Researcher: A tryptophan on a helix, among other hydrophobic side chains, marks this site on an acyl-coenzyme A synthetase/AMP-(fatty) acid ligase from Methanosarcinaceae.

The target sequence is: MTSLLSQFVSKTDFESYEDFQENFKILVPENFNFAYDVVDAYARNFPEKLAMIWCDDFGNERIFTFKDLKYYSDKAANFFVKHGIGKGDYVMLTLKSRYDFWFCILGLHKLGAIAVPATHMLKTRDIVYRIERAGLKMIVCIAEDDVPEQVDEAHAECGDVPLKKSQGRRRSPGRLD

The starting 76-residue minibinder is: SFLAFAFFTGLNLAKQFGNTDDYAEFFGLLLWANQLKKKGKKEEYEETKKEIKEKIKKFDNFFKDFVQEIYDYFFS

Modeller: All structures and outcomes here are computed, and none is measured. Each design makes substitutions in the current lead, the best binder so far.

Researcher: What do L3V/F7M/L11N do in helix 1?

Modeller: Predicted binding is about unchanged, so the start remains the current lead. The original side chains rest against target M1, L5, I26 and V28. The variant cannot be placed reliably, so contacts do not explain the tie.

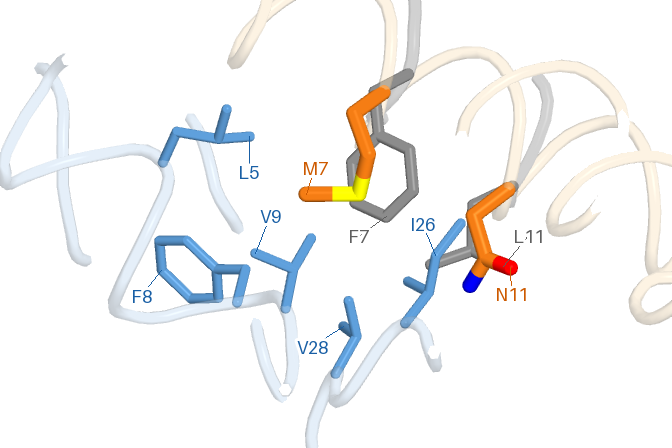
F7M and L11N near target L5, I26 and V28, with old side chains gray, new ones orange and target residues blue. Each close-up shows one of several predicted models, with close polar atoms joined by dashes; some don't hold up in repeat predictions, and the text doesn't count them.

Researcher: And tyrosines in that helix, L3Y/F5Y?

Modeller: The calculation has no preference, and neither is kept. Binder Y3 meets target M1 as leucine did. Position 5 keeps target W102 and trades L106 for F101, while binder F2 loses W102 and F7 gains target F8. These look like roughly even exchanges.

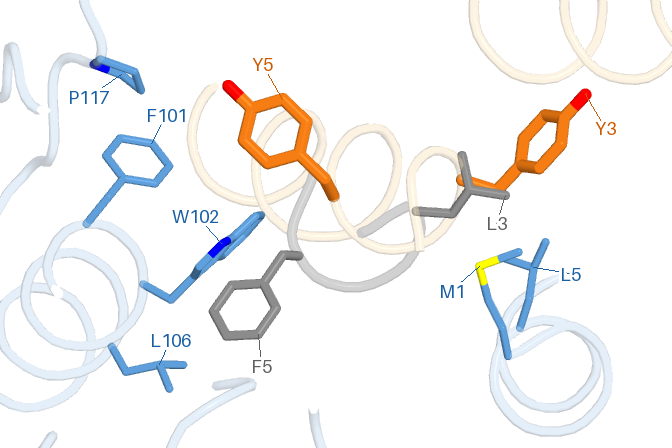
F5Y and L3Y beside target M1, F101, W102 and L106.

Researcher: How does F8E/Q16D/Q35L fare?

Modeller: It is predicted to impair binding and is dropped. Binder F8 normally sits among target F8, V28, F32 and F34, Q16 lies against I114, and Q35 hydrogen-bonds to D13 and the F14 backbone. A carboxylate in that hydrophobic cluster is plausibly costly, but no dependable pose emerges and any of the substitutions could contribute.

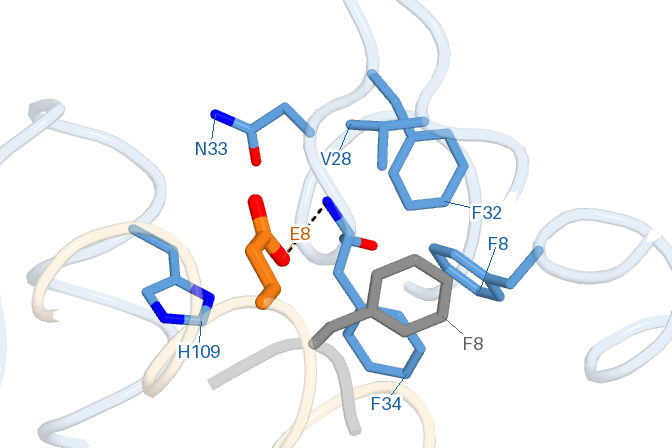
F8E amid target F8, V28, F32 and F34.

Researcher: What about F7H/F17D/L31Q?

Modeller: This is expected to be a weaker binder, so the start stands. Polar groups replace hydrophobic ones at F7, against target L5 and I26, at F17, against Y90 and R133, and at L31, against F24. Lost nonpolar burial is a reasonable inference, though the new arrangement is uncertain.

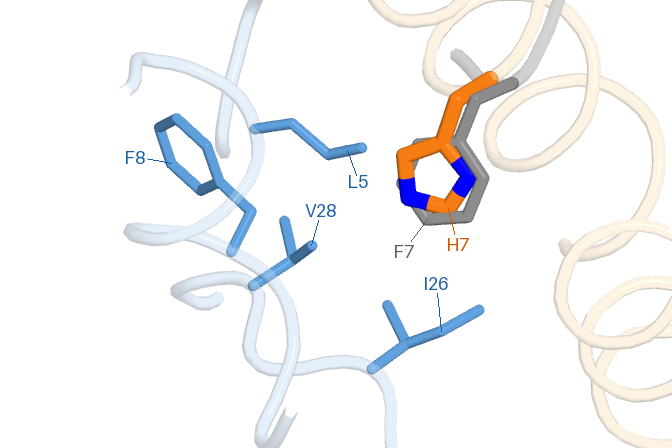
F7H near target L5, F8, I26 and V28.

Researcher: What comes of A4K/L11F?

Modeller: It performs about equally in silico and is not adopted. Binder F11 adds target I26 to leucine's contact with V28, whereas K4 gives up alanine's contact with F34 and only grazes S3 and L5. Gain and loss may cancel.

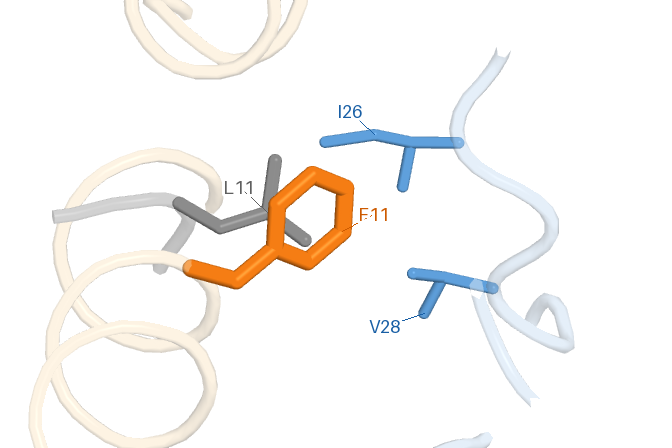
L11F beside target I26 and V28.

Researcher: And N12L/L31P?

Modeller: The pair is disfavored by the calculation and discarded. Beforehand, binder N12 only brushes target H109 and A113, and L31 leans on F24. Proline removes a backbone hydrogen-bond donor and could distort helix 2, but there is no trustworthy pose to support that.

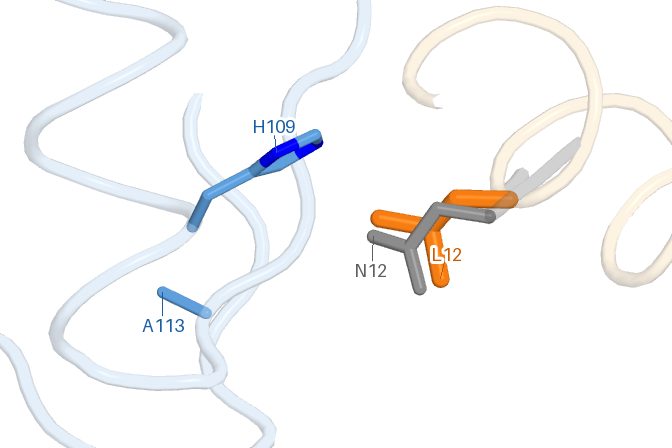
N12L near target H109 and A113.

Researcher: What happens with F5E/F27I/E51D?

Modeller: Predicted binding holds level, and the current lead stays. Binder E5 still lies along target W102 and L106 and adds F34, suggesting that position 5 needs no ring. Position 27 leaves target L5, and the shorter D51 loses the hydrogen bond to target Y17. The contacts do not show why those losses are tolerated.

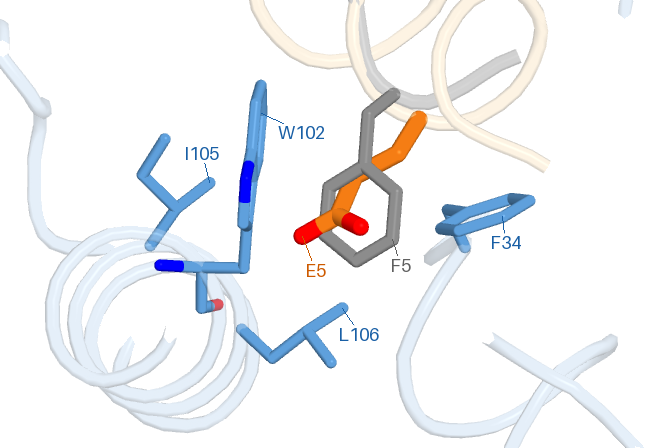
F5E among target F34, W102 and L106.

Researcher: How about F5M/W32Y?

Modeller: This is predicted to improve binding and becomes the current lead. Flexible M5 retains target W102 and L106 and reaches F34. In helix 2, Y32 keeps tryptophan's contacts with target F14, S16, Y17 and F20, adding a hydrogen bond to the Y17 backbone. Tyrosine may suit an aromatic patch with exposed backbone, although neither substitution is tested alone.

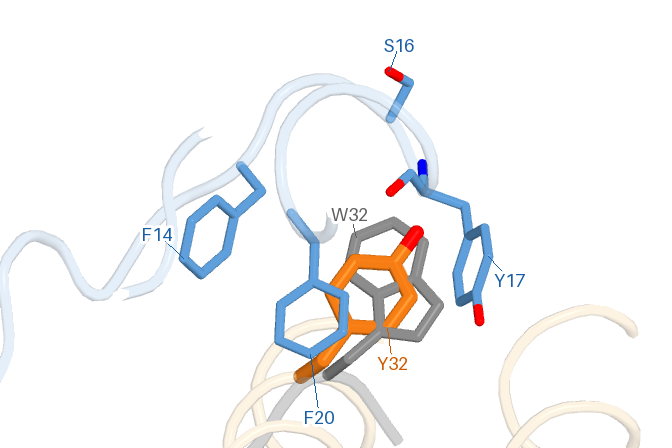
W32Y against target F14, S16, Y17 and F20.

Researcher: What does S1L/F8Q/E69L do?

Modeller: It underperforms badly in silico and is dropped. Binder S1 and E69 had only glancing contacts, while F8 occupied the target's phenylalanine cluster. No reliable pose results, but both designs with a polar residue at position 8 fare worse, which suggests that the ring matters.

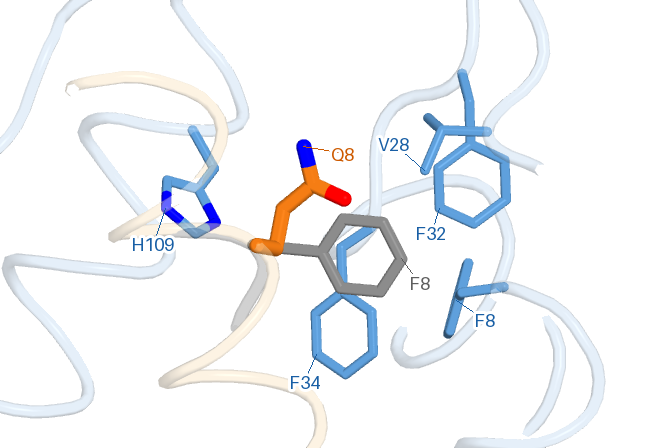
F8Q amid target F8, V28, F32 and F34.

Researcher: And F17Y/F62L?

Modeller: This is expected to be a much stronger binder, and both carry forward. Binder Y17 keeps target Y90, exchanges R133 and A134 for I114, and hydrogen-bonds to the backbone of A115 in a strand. Loop residue L62 keeps target V116, R130 and A134 and trades Y129 for R133. The hydroxyl may anchor the ring while leucine covers the surface it leaves, but the credit is joint.

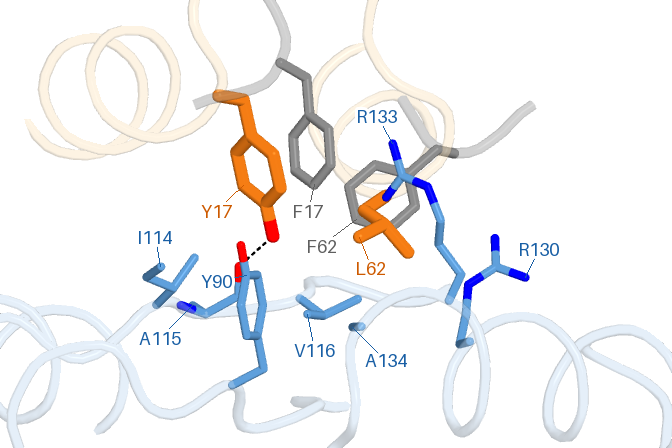
F62L and F17Y with target Y90, I114, A115, V116, R130 and R133.

Researcher: What follows from L3N/K15E?

Modeller: The calculation sees little difference, so neither is retained. Position 3 loses target M1, and position 15 loses its hydrogen bond to the target E30 backbone. Both contacts appear dispensable here.

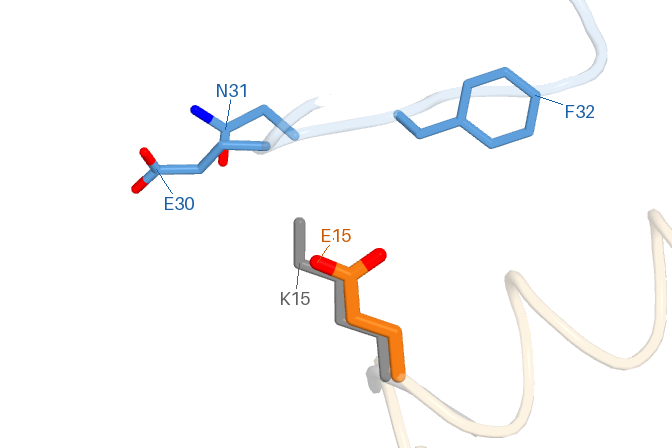
K15E near target E30, N31 and F32.

Researcher: How does E25R/F66H compare?

Modeller: It is predicted to impair binding and is set aside. Binder R25 settles against target F20, but in helix 4, H66 keeps only F101 and P117, losing phenylalanine's contact with W102. A smaller, more polar ring may cover this hydrophobic patch less well. Binder N12 also exchanges hydrogen bonds to the target backbone for one to H109.

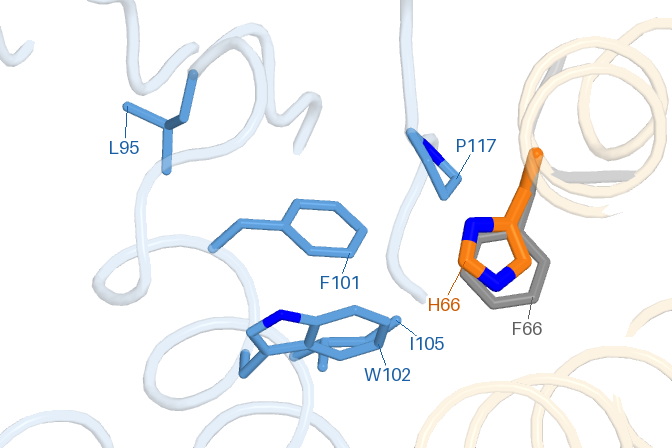
F66H beside target F101, W102 and P117.

Researcher: What about L13F/Q35E?

Modeller: It is strongly disfavored by the calculation and goes no further. Binder L13 fits against target I105 and A115, whereas the bulkier F13 shifts to V116 and P117. E35 loses glutamine's hydrogen bond to the target F14 backbone and puts negative charge beside D13. Repulsion, altered packing or both could be responsible.

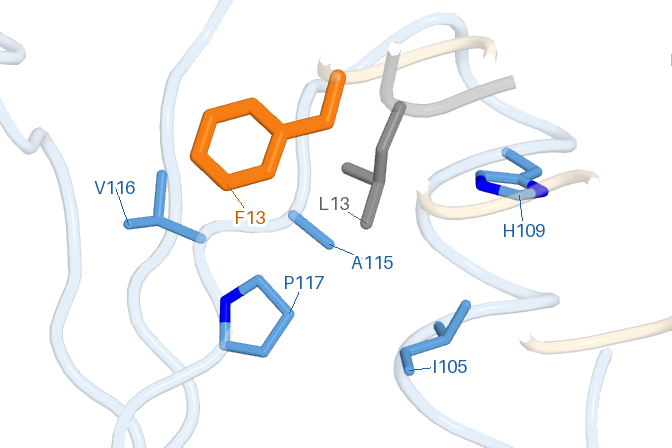
L13F among target I105, A115, V116 and P117.

Researcher: And the neighbouring substitutions K15R/Q16L/Y17R?

Modeller: That is expected to be a far weaker binder, leaving the current lead in place. Binder R15 gains a salt bridge to target E30, but L16 loses the hydrogen bond to the A113 backbone. R17 loses target I114 and the bond to A115, and scarcely reaches Y90. The new charge pair apparently cannot make up for these losses.

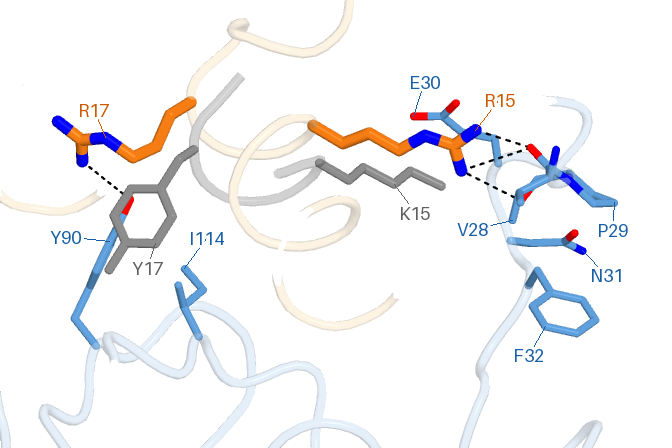
K15R and Y17R with target V28, P29, E30, Y90 and I114.

Researcher: What do T20F/A24Q/T48V give?

Modeller: The design outperforms the current lead in silico and replaces it. In helix 2, binder F20 reaches target I26, where threonine had no lasting contact. Q24 extends alanine's contact with I26 to target F24 and K25 and hydrogen-bonds to the I26 backbone. Position 48 in helix 3 has no persistent contact either way. Fuller coverage of this target loop is the likely reason, though no substitution is isolated.

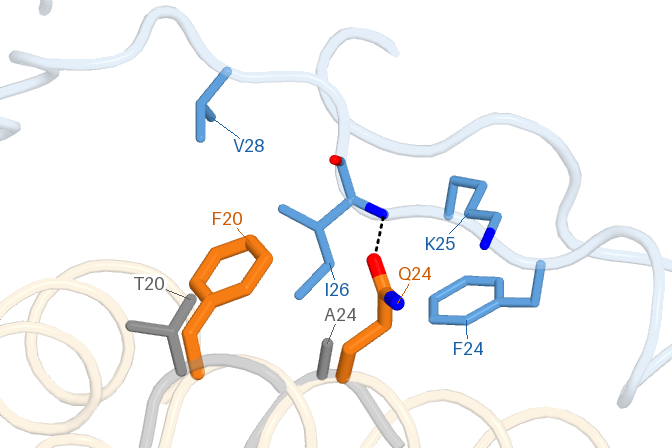
A24Q and T20F along target F24, K25, I26 and V28.

Researcher: How does Q16L/G28E turn out?

Modeller: It is predicted to impair binding sharply and is rejected. Binder L16 again forfeits the bond to the target A113 backbone. G28 lies just within reach of target F14, F20 and F24, and glutamate there presses against F20, F24 and I26. Despite a new hydrogen bond to the I26 backbone, bulk and charge probably fit poorly among those rings. Binder F8 also loses target L4 and L5.

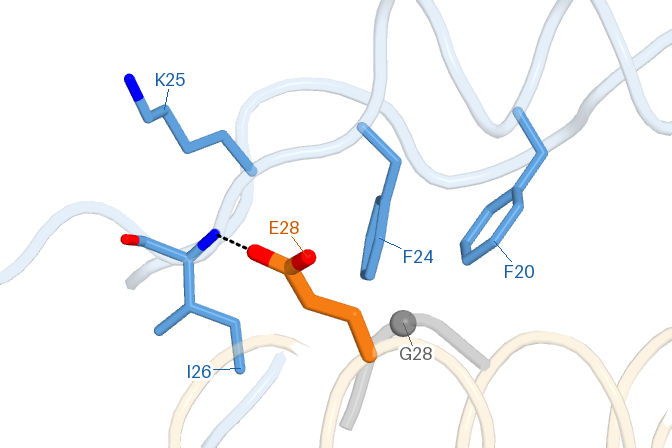
G28E beside target F20, F24 and I26.

Researcher: And D60E/N61M, in the loop before helix 4?

Modeller: The pair underperforms in silico and is not kept. Binder E60 preserves the salt bridge to target R133, while M61 still touches Y129 but loses asparagine's hydrogen bond to it. That loss, or the longer acid's geometry, may explain the decline.

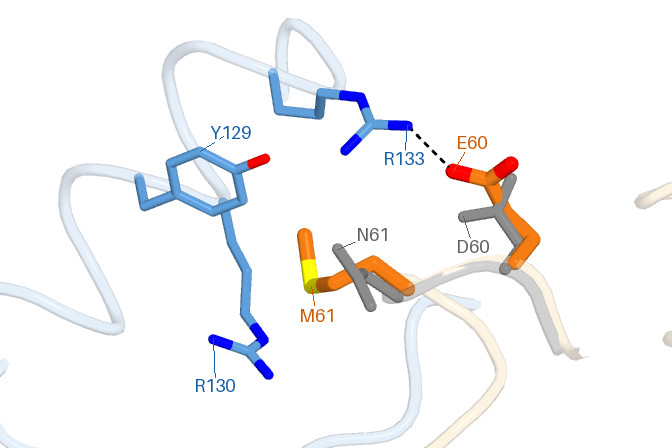
N61M and D60E near target Y129, R130 and R133.

Researcher: What about L3I/Q35H?

Modeller: Predicted binding is essentially the same, so the current lead stands. Neither residue at position 3 engages the target consistently. Binder H35 preserves the bond to the target F14 backbone and adds one to D13, so histidine seems able to stand in for glutamine.

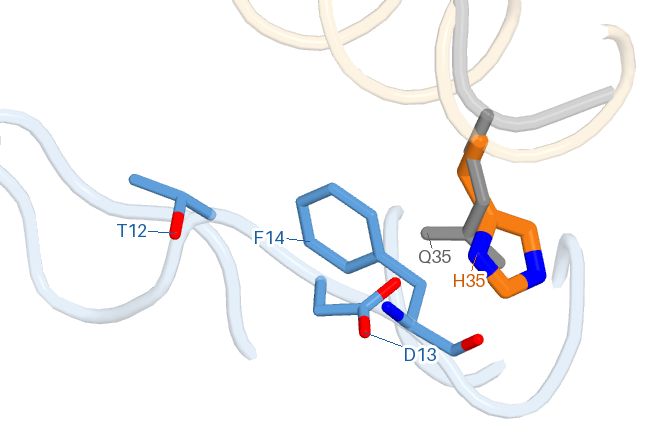
Q35H beside target T12, D13 and F14.

Researcher: Which design is best overall?

Modeller: The one carrying F5M/F17Y/T20F/A24Q/W32Y/T48V/F62L. It is expected to be a much stronger binder than the start, and its interface is modelled with confidence.

Its sequence is: SFLAMAFFTGLNLAKQYGNFDDYQEFFGLLLYANQLKKKGKKEEYEEVKKEIKEKIKKFDNLFKDFVQEIYDYFFS

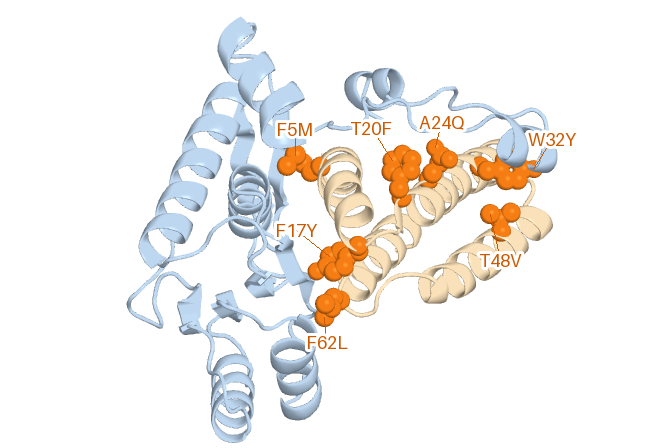
The whole final complex, with the target pale blue, the binder pale orange and side chains that differ from the start as orange spheres.

Researcher: What does this target want from a binder?

Modeller: The predictions favor broad hydrophobic coverage: binder F8 in the target's phenylalanine cluster, L13 against I105 and A115, F66 against F101 and W102, L62 against V116, and F7 and F20 against I26.

They also favor side chains that both pack and hydrogen-bond to target backbone: binder Q16 to A113, Y17 to A115, Q24 to I26, Y32 to target Y17, and glutamine or histidine at 35 to F14. In the binder loop, D60 and N61 pair with target R133 and Y129. Binder positions 3 and 5 tolerate variety.

The calculation disfavors designs with polar residues at 8 or 66, charge at 17, leucine at 16, extra bulk at 13, glutamate at 28 or 35, or glutamine or proline at 31. Because the substitutions come in groups, each of these preferences remains an inference.